Client: My target is the flagellar biogenesis chaperone FlgN from Geotalea: MTTGIDELIRALREKGALLDEMYQLLEEEQNCIIALDMARLETNQSEVDSAMGRLERLNGNCRNLLAKTGAALGLEDNGSLSPLIARTAGQERLALQGLQTDLTTSTTAVDNLLAMNRNLLQDSLGLVDRSLNFFNSLFNNPTTYGQAGTMRTNNGGARLVCKEI

My starting binder is this nanobody: QVQLQESGGGLVQPGGSLRLSCAASGSTSSIYSMGWYRQAPGKQRELVAAIYDGGDTNYADSVKGRFTISRDNAKNTVYLQMNSLKPEDTAVYYCTARNLGDPEFYWGQGTQVTVSS

Predicted complex (target, then binder):
């Protein structure tokens, strides 16, 4: 392996491992949402945020290495693996082809879990919101139970109660 | 389907060494990576080390220079050599495997590692 291709392969392996870590964190996030375990969810989301920041930095490094390695192989402004793979052979080509498949699969899986968890969280927050409105309707303003619009002034920010407690 | 069997955990003093083993069986021809995750009480599972098809490796920063992952392809077995063990290495260690193109991990049952005086 040339030194430039070795550095790219190492960075792409780091990205794959970070995507695997992200996938595990997002599965735990999903479990927290389903169980309505808001304390575990908050801790887990802090780790997701940290992993996302690391992924952004690593993506920048991978883009730079794709361009540098591409230039060394005669490609101008290369930003993808396919043109670079076409210029490689042997074990380097096999490694990059495997990485391409793995990174594509892992990115898609992470994106799908992010979308699923966003939807689950919205549904769960809606359930909490309805429960809080029910209890507030029974206890906080009994003389106005029939006026849904005006009753909301007593409950401002109800969907944020779990985060603020 | 892939089955993973860990061995080699135990109690060890700080500064000591342990060697974990994980044997893979079943449909092992599609395995892209094998590795180790660990989970300490009250914490999330975290990557320790991974080894990929072709032999290159990835390590968590907290274990670099102290732990070494290796693979015996003939036995479908991965090893984790753990040197200079610290109390913060205390955890359940899980062997993992992934097939290429599949985001889901296969997990072993876990083996306890305890580093204590």
């Amino acid at each position: 392996m040339t030194t430039g291709i070795d550095e790219l392969i190492r960075a792409l392996r780091e990205k794959g491992a970070l995507l695997d870590e992200m996938y595990q964190l997002l599965e735990e996030e999903q479990n927290c949402i389903i169980a309505l375990d808001m304390a575990r969810l908050e801790t887990n989301q802090s780790e997701v945020d940290s992993a996302m920041g690391r992924l952004e930095r690593l993506n920048g490094n991978c883009r730079n290495l794709l361009a540098k390695t591409g230039a060394a192989l005669g490609l101008e402004d290369n930003g993808s693996l396919s043109p670079l793979i076409a210029r490689t052979a042997g074990q380097e080509r096999l490694a990059l082809q495997g990485l391409q498949t793995d990174l594509t699969t892992s990115t898609t899986a992470v994106d799908n879990l992010l979308a699923m968890n966003r939807n689950l969280l919205q549904d769960s927050l809606g359930l909490v919101d309805r429960s809080l409105n029910f209890f507030n309707s029974l206890f906080n303003n009994p003389t106005t139970y029939g006026q849904a619009g005006t009753m909301r002034t007593n409950n401002g920010g109800a969907r944020l109660v779990c985060k603020e407690i | 389907q892939v089955q993973l069997q860990e061995s080699g955990g135990g109690l060890v003093q700080p500064g000591g060494s342990l060697r974990l083993s994980c044997a893979a069986s079943g449909s092992t021809s599609s395995i892209y990576s094998m590795g180790w995750y660990r989970q300490a009480p009250g914490k999330q599972r975290e990557l320790v080390a991974a080894i990929y098809d072709g032999g290159d490796t990835n390590y968590a920063d907290s274990v670099k220079g102290r732990f070494t992952i290796s693979r015996d392809n003939a036995k479908n077995t991965v090893y984790l050599q753990m040197n200079s063990l610290k109390p913060e290495d205390t955890a359940v260690y899980y062997c993992t495997a992934r097939n290429l193109g599949d985001p889901e991990f296969y997990w072993g049952q876990g083996t306890q590692v305890t580093v204590s005086s």

How does it sit?

Consultant: The structures and binding effects here are all inferred by computation, not observed in experiments. Numbering runs sequentially along each chain, not by an antibody scheme.

The nanobody lies against the target's helices. Target R13 takes a hydrogen bond from Y32 in CDR1, and in CDR2 it rests against Y52 and forms a salt bridge with D56. In CDR3, R98 pairs with target D20 and D102, while L100, P103, E104 and F105 cover nearby surface. Framework Y37 and W107 meet target Q24, and framework Q44 meets target E47.

Client: Binder F105 rests against target D20. Tell me whether F105T leaves predicted binding better or worse than the start.

Consultant: Neither; predicted binding looks about equal, so the start remains the running best. T105 has no lasting contact and the binder sits differently, which makes the ring's own contribution hard to judge.

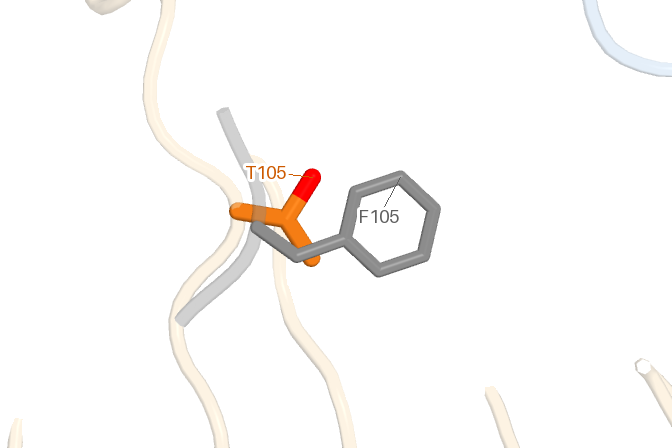
F105T, with the old binder laid onto the new pose and no target residue near enough to draw; close-ups show old side chains in gray, new ones in orange and target residues in blue. These views use one predicted model apiece and draw its polar contacts as dashes; the text goes by what most predictions agree on, which may be fewer bonds.

Client: Binder Y52 touches target R13, and binder R98 pairs with target D20 and D102. Suppose someone swapped in Y52Q and R98I. Would that be an upgrade?

Consultant: No, a large predicted downgrade, with no reliable placement. Isoleucine cannot pair with the two acids, which may matter, but this trial doesn't separate the swaps.

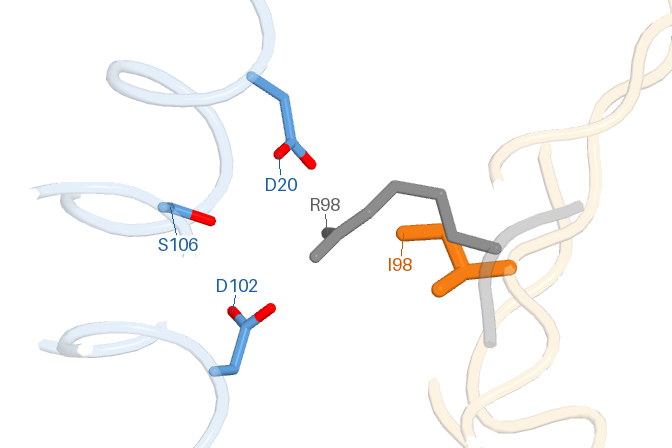
R98I, overlaid on the earlier pose, with target D20, D102 and S106.

Client: The binder's own D102 grazes target T105, and its F105 lies against target D20. Is D102E with F105L favourable or unfavourable?

Consultant: Strongly favourable in the prediction, and both swaps enter the running best. Binder E102 still only grazes target T105, and L105 brushes target D20 and Q24. Binder R98 gains a hydrogen bond to target S106, while binder D56 and P103 lose their packing against target R13 and Y23, respectively. A subtle resettling of CDR3 may help, but neither swap can be credited alone.

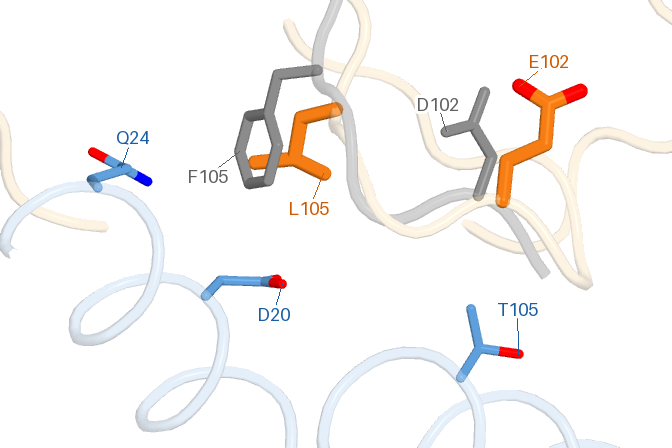
F105L and D102E, with target D20, Q24 and T105.

Client: Binder Y32 hydrogen-bonds to target R13 and lies against target G98 and D102. Would Y32D bind any differently from the running best?

Consultant: Yes, it is expected to bind far more weakly, and no dependable pose emerges. Aspartate removes the ring and probably puts a negative charge beside target D102.

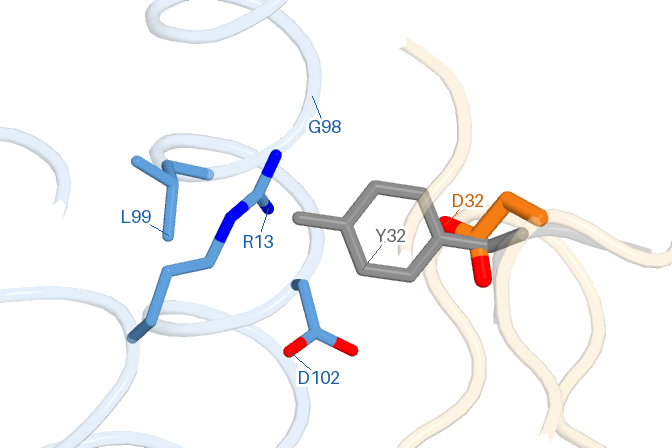
Y32D, overlaid on the earlier pose, with target R13, G98, L99 and D102.

Client: Binder G101 skims target T101 and T105, and binder L105 skims target D20 and Q24. Is binding enhanced by G101H with L105I?

Consultant: No, predicted binding is greatly diminished, and the placement is uncertain. Histidine may crowd a turn suited to glycine, or isoleucine's branching may disturb the loop.

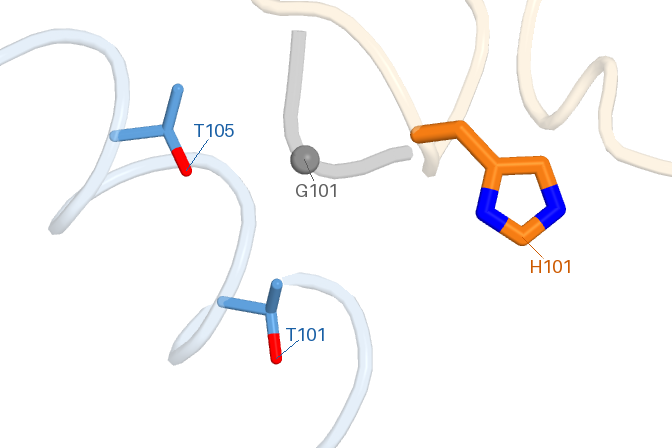
G101H, overlaid on the earlier pose, with target T101 and T105.

Client: Back to binder Y32, which meets target R13, G98 and D102. Tell me whether Y32W is better or worse than the running best.

Consultant: Far worse, as modelled. W32 lies against target G98, L99 and D102 and hydrogen-bonds to that aspartate, while binder D56 regains packing against target R13. The bond from position 32 to R13 is gone, however, which suggests that the particular partner matters more than added contact.

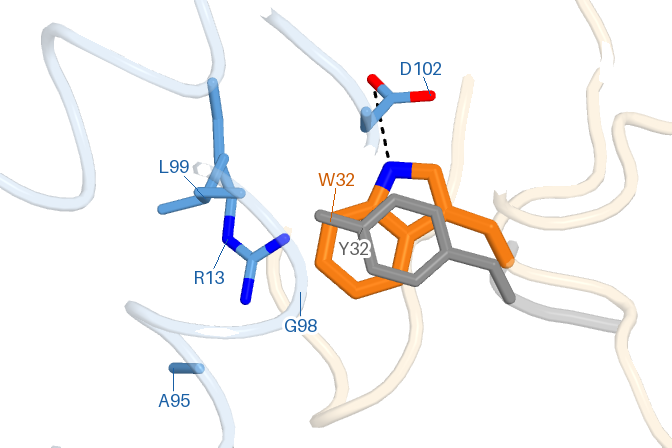
Y32W, with target R13, A95, G98, L99 and D102.

Client: Binder Y52 leans on target R13, and binder G101 skims target T101 and T105. Would swapping in Y52F and G101N be an upgrade?

Consultant: No, a steep computed downgrade, without a trustworthy pose. The loss of either the tyrosine hydroxyl or glycine's backbone freedom could be responsible.

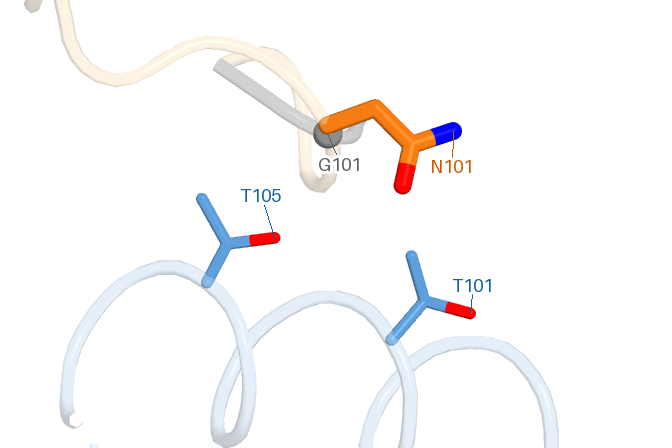
G101N, overlaid on the earlier pose, with target T101 and T105.

Client: Binder N58 lightly touches target R13, E14 and A17. State whether N58D is favourable or unfavourable.

Consultant: Highly unfavourable, by prediction, and the binder cannot be placed with confidence. The shape hardly changes, so charge is the likely cause: the new acid would sit near target E14 and the binder's own D56.

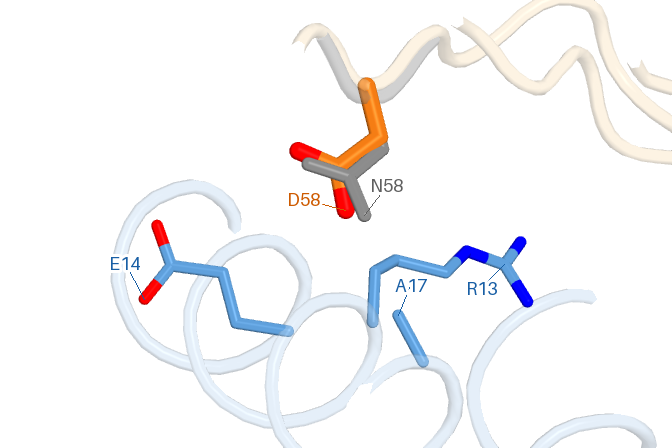
N58D, overlaid on the earlier pose, with target R13, E14 and A17.

Client: Binder R98 engages target D20, D102 and S106, while binder P103 rests on target T105 and A109. Would R98Y with P103L bind any differently?

Consultant: Yes, much more weakly according to the prediction, which gives no firm pose. Tyrosine cannot replace the salt bridges, and losing proline may loosen the loop, though their shares of the damage are unknown.

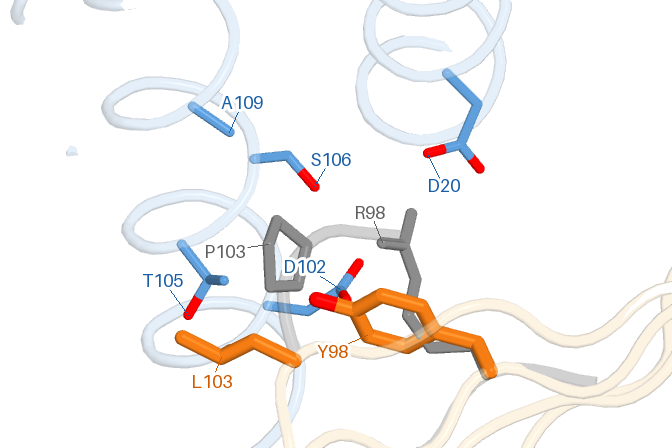
P103L and R98Y, overlaid on the earlier pose, with target D20, D102, T105, S106 and A109.

Client: Y32I replaces the binder tyrosine that contacts target R13, G98 and D102. Is binding enhanced?

Consultant: No, modelled binding is diminished. The binder takes another pose, with I32 against target T105. Isoleucine has neither the ring nor the hydroxyl that presumably helps hold the earlier arrangement.

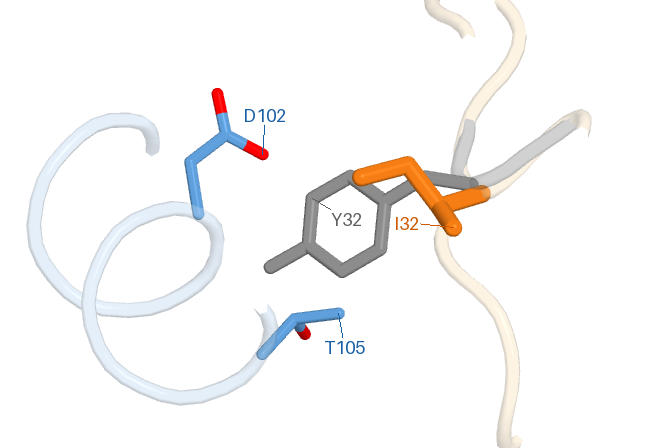
Y32I, with the old binder laid onto the new pose, beside target D102 and T105.

Client: Binder R98 forms salt bridges with target D20 and D102 and a hydrogen bond to target S106. Does R98K leave binding better or worse?

Consultant: Better, as predicted, so R98K joins D102E and F105L in the running best. K98 keeps those interactions and also presses against target D20. Binder P103 regains contact with target Y23, while binder E104 loses its hydrogen bond to it. Lysine's smaller charged group may fit more neatly between the acids.

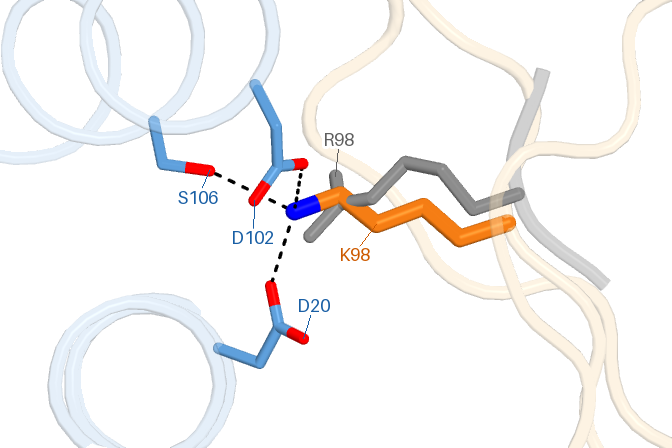
R98K, with target D20, D102 and S106.

Client: Binder Y32 still bonds to target R13 and covers target G98 and D102. Suppose someone swapped in Y32L. Is that an upgrade?

Consultant: No, a large predicted downgrade. As with isoleucine, the pose changes and the new side chain meets target T105. Hydrophobic bulk alone seems unable to stand in for tyrosine.

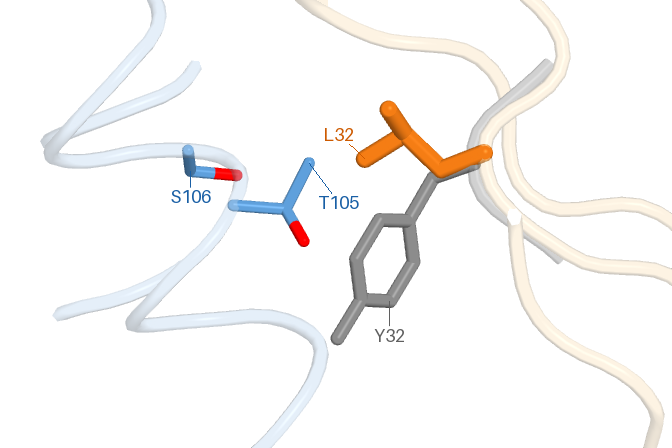
Y32L, with the old binder laid onto the new pose, beside target T105 and S106.

Client: Take that same Y32, bonded to target R13, and binder G101, beside target T101 and T105. Is Y32P with G101S favourable or unfavourable?

Consultant: Very unfavourable in the computation, with no credible placement. Proline cannot supply tyrosine's hydrogen bond, and both swaps restrict the backbone, so either loop could be distorted.

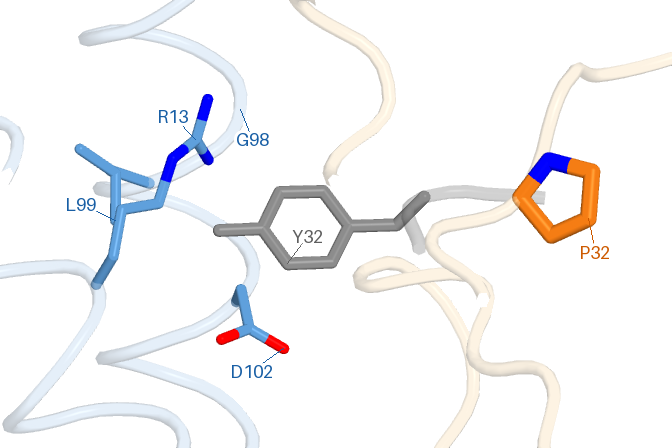
Y32P, overlaid on the earlier pose, with target R13, G98, L99 and D102.

Client: Binder D56 makes a salt bridge with target R13. Would D56N bind any differently from the running best?

Consultant: Yes, far more weakly, as modelled. The binder shifts, and N56 finds no consistent partner. Asparagine is nearly the same size but neutral, which points to the charge as the useful feature.

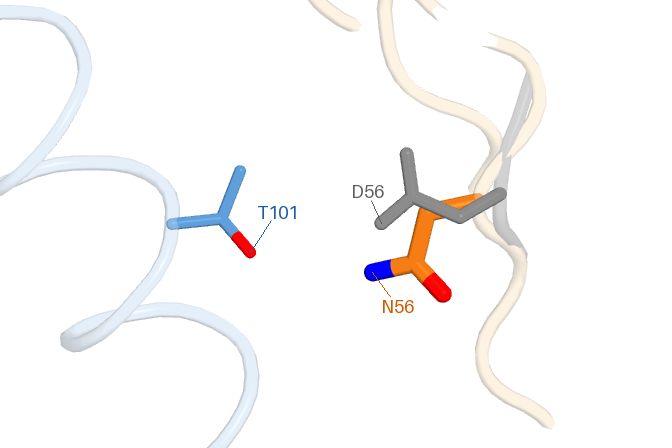
D56N, with the old binder laid onto the new pose, beside target T101.

Client: Binder Y52 rests on target R13, and binder K98 engages target D20, D102 and S106. Is binding enhanced by Y52V with K98R?

Consultant: No, predicted binding is sharply diminished, and no clear pose emerges. K98R alone would just restore the previous running best, which has a defined pose, so Y52V is implicated. Valine is probably too short to support target R13 as the ring does.

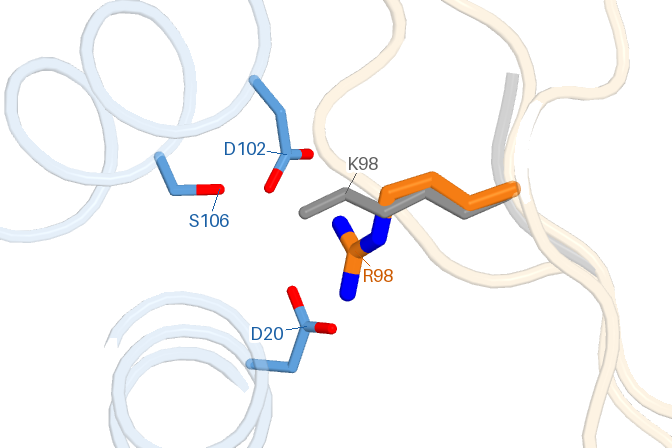
K98R, overlaid on the earlier pose, with target D20, D102 and S106.

Client: Binder D56 pairs with target R13, and binder L100 lies against target G98 and T101. Would D56I with L100T be an upgrade?

Consultant: No, a major downgrade is expected. I56 only brushes target I9 and R13, and T100 scarcely reaches target T101. The lost salt bridge and the thinner packing may both contribute.

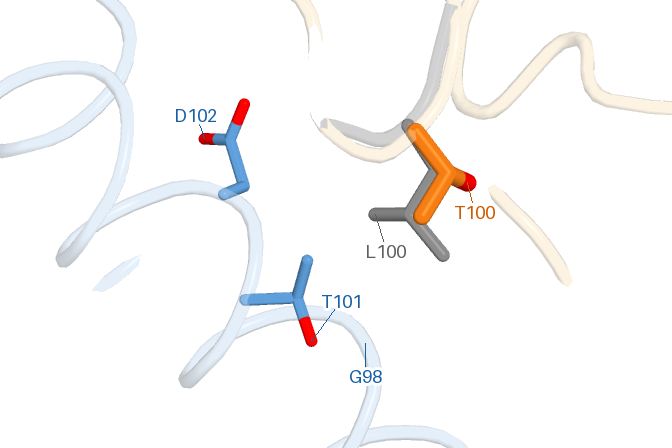
L100T, with target G98, T101 and D102.

Client: Which design is best overall?

Consultant: The one carrying R98K, D102E and F105L, which has a confidently modelled interface and is predicted to bind far better than the start: QVQLQESGGGLVQPGGSLRLSCAASGSTSSIYSMGWYRQAPGKQRELVAAIYDGGDTNYADSVKGRFTISRDNAKNTVYLQMNSLKPEDTAVYYCTAKNLGEPELYWGQGTQVTVSS

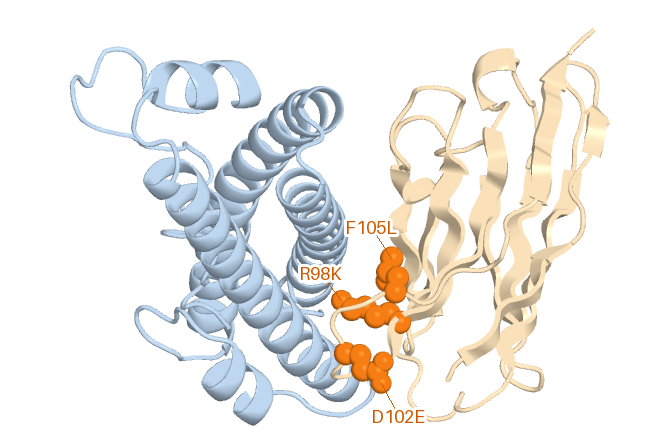
The whole final complex, with the target in pale blue, the binder in pale orange and the side chains changed by R98K, D102E and F105L as orange spheres.

Client: What does this target want from a binder?

Consultant: The predictions favour matching two charged sites. Around target R13, they favour binder Y32 for its ring and hydrogen bond, Y52 for packing, and a negative charge at 56. Between target D20 and D102, they favour a positive charge at binder 98, with lysine ahead of arginine.

Binder L100, P103, E104 and L105, with framework Q44 and W107, supply the surrounding contacts. Binder E102 and L105 are favoured as a pair. Keeping binder G101 looks prudent, although it is only ever replaced alongside another swap.

In the binder, the predictions argue against an acid at 58, against neutralising 56 or 98, and against trading Y32 for an acidic, aliphatic or larger aromatic side chain.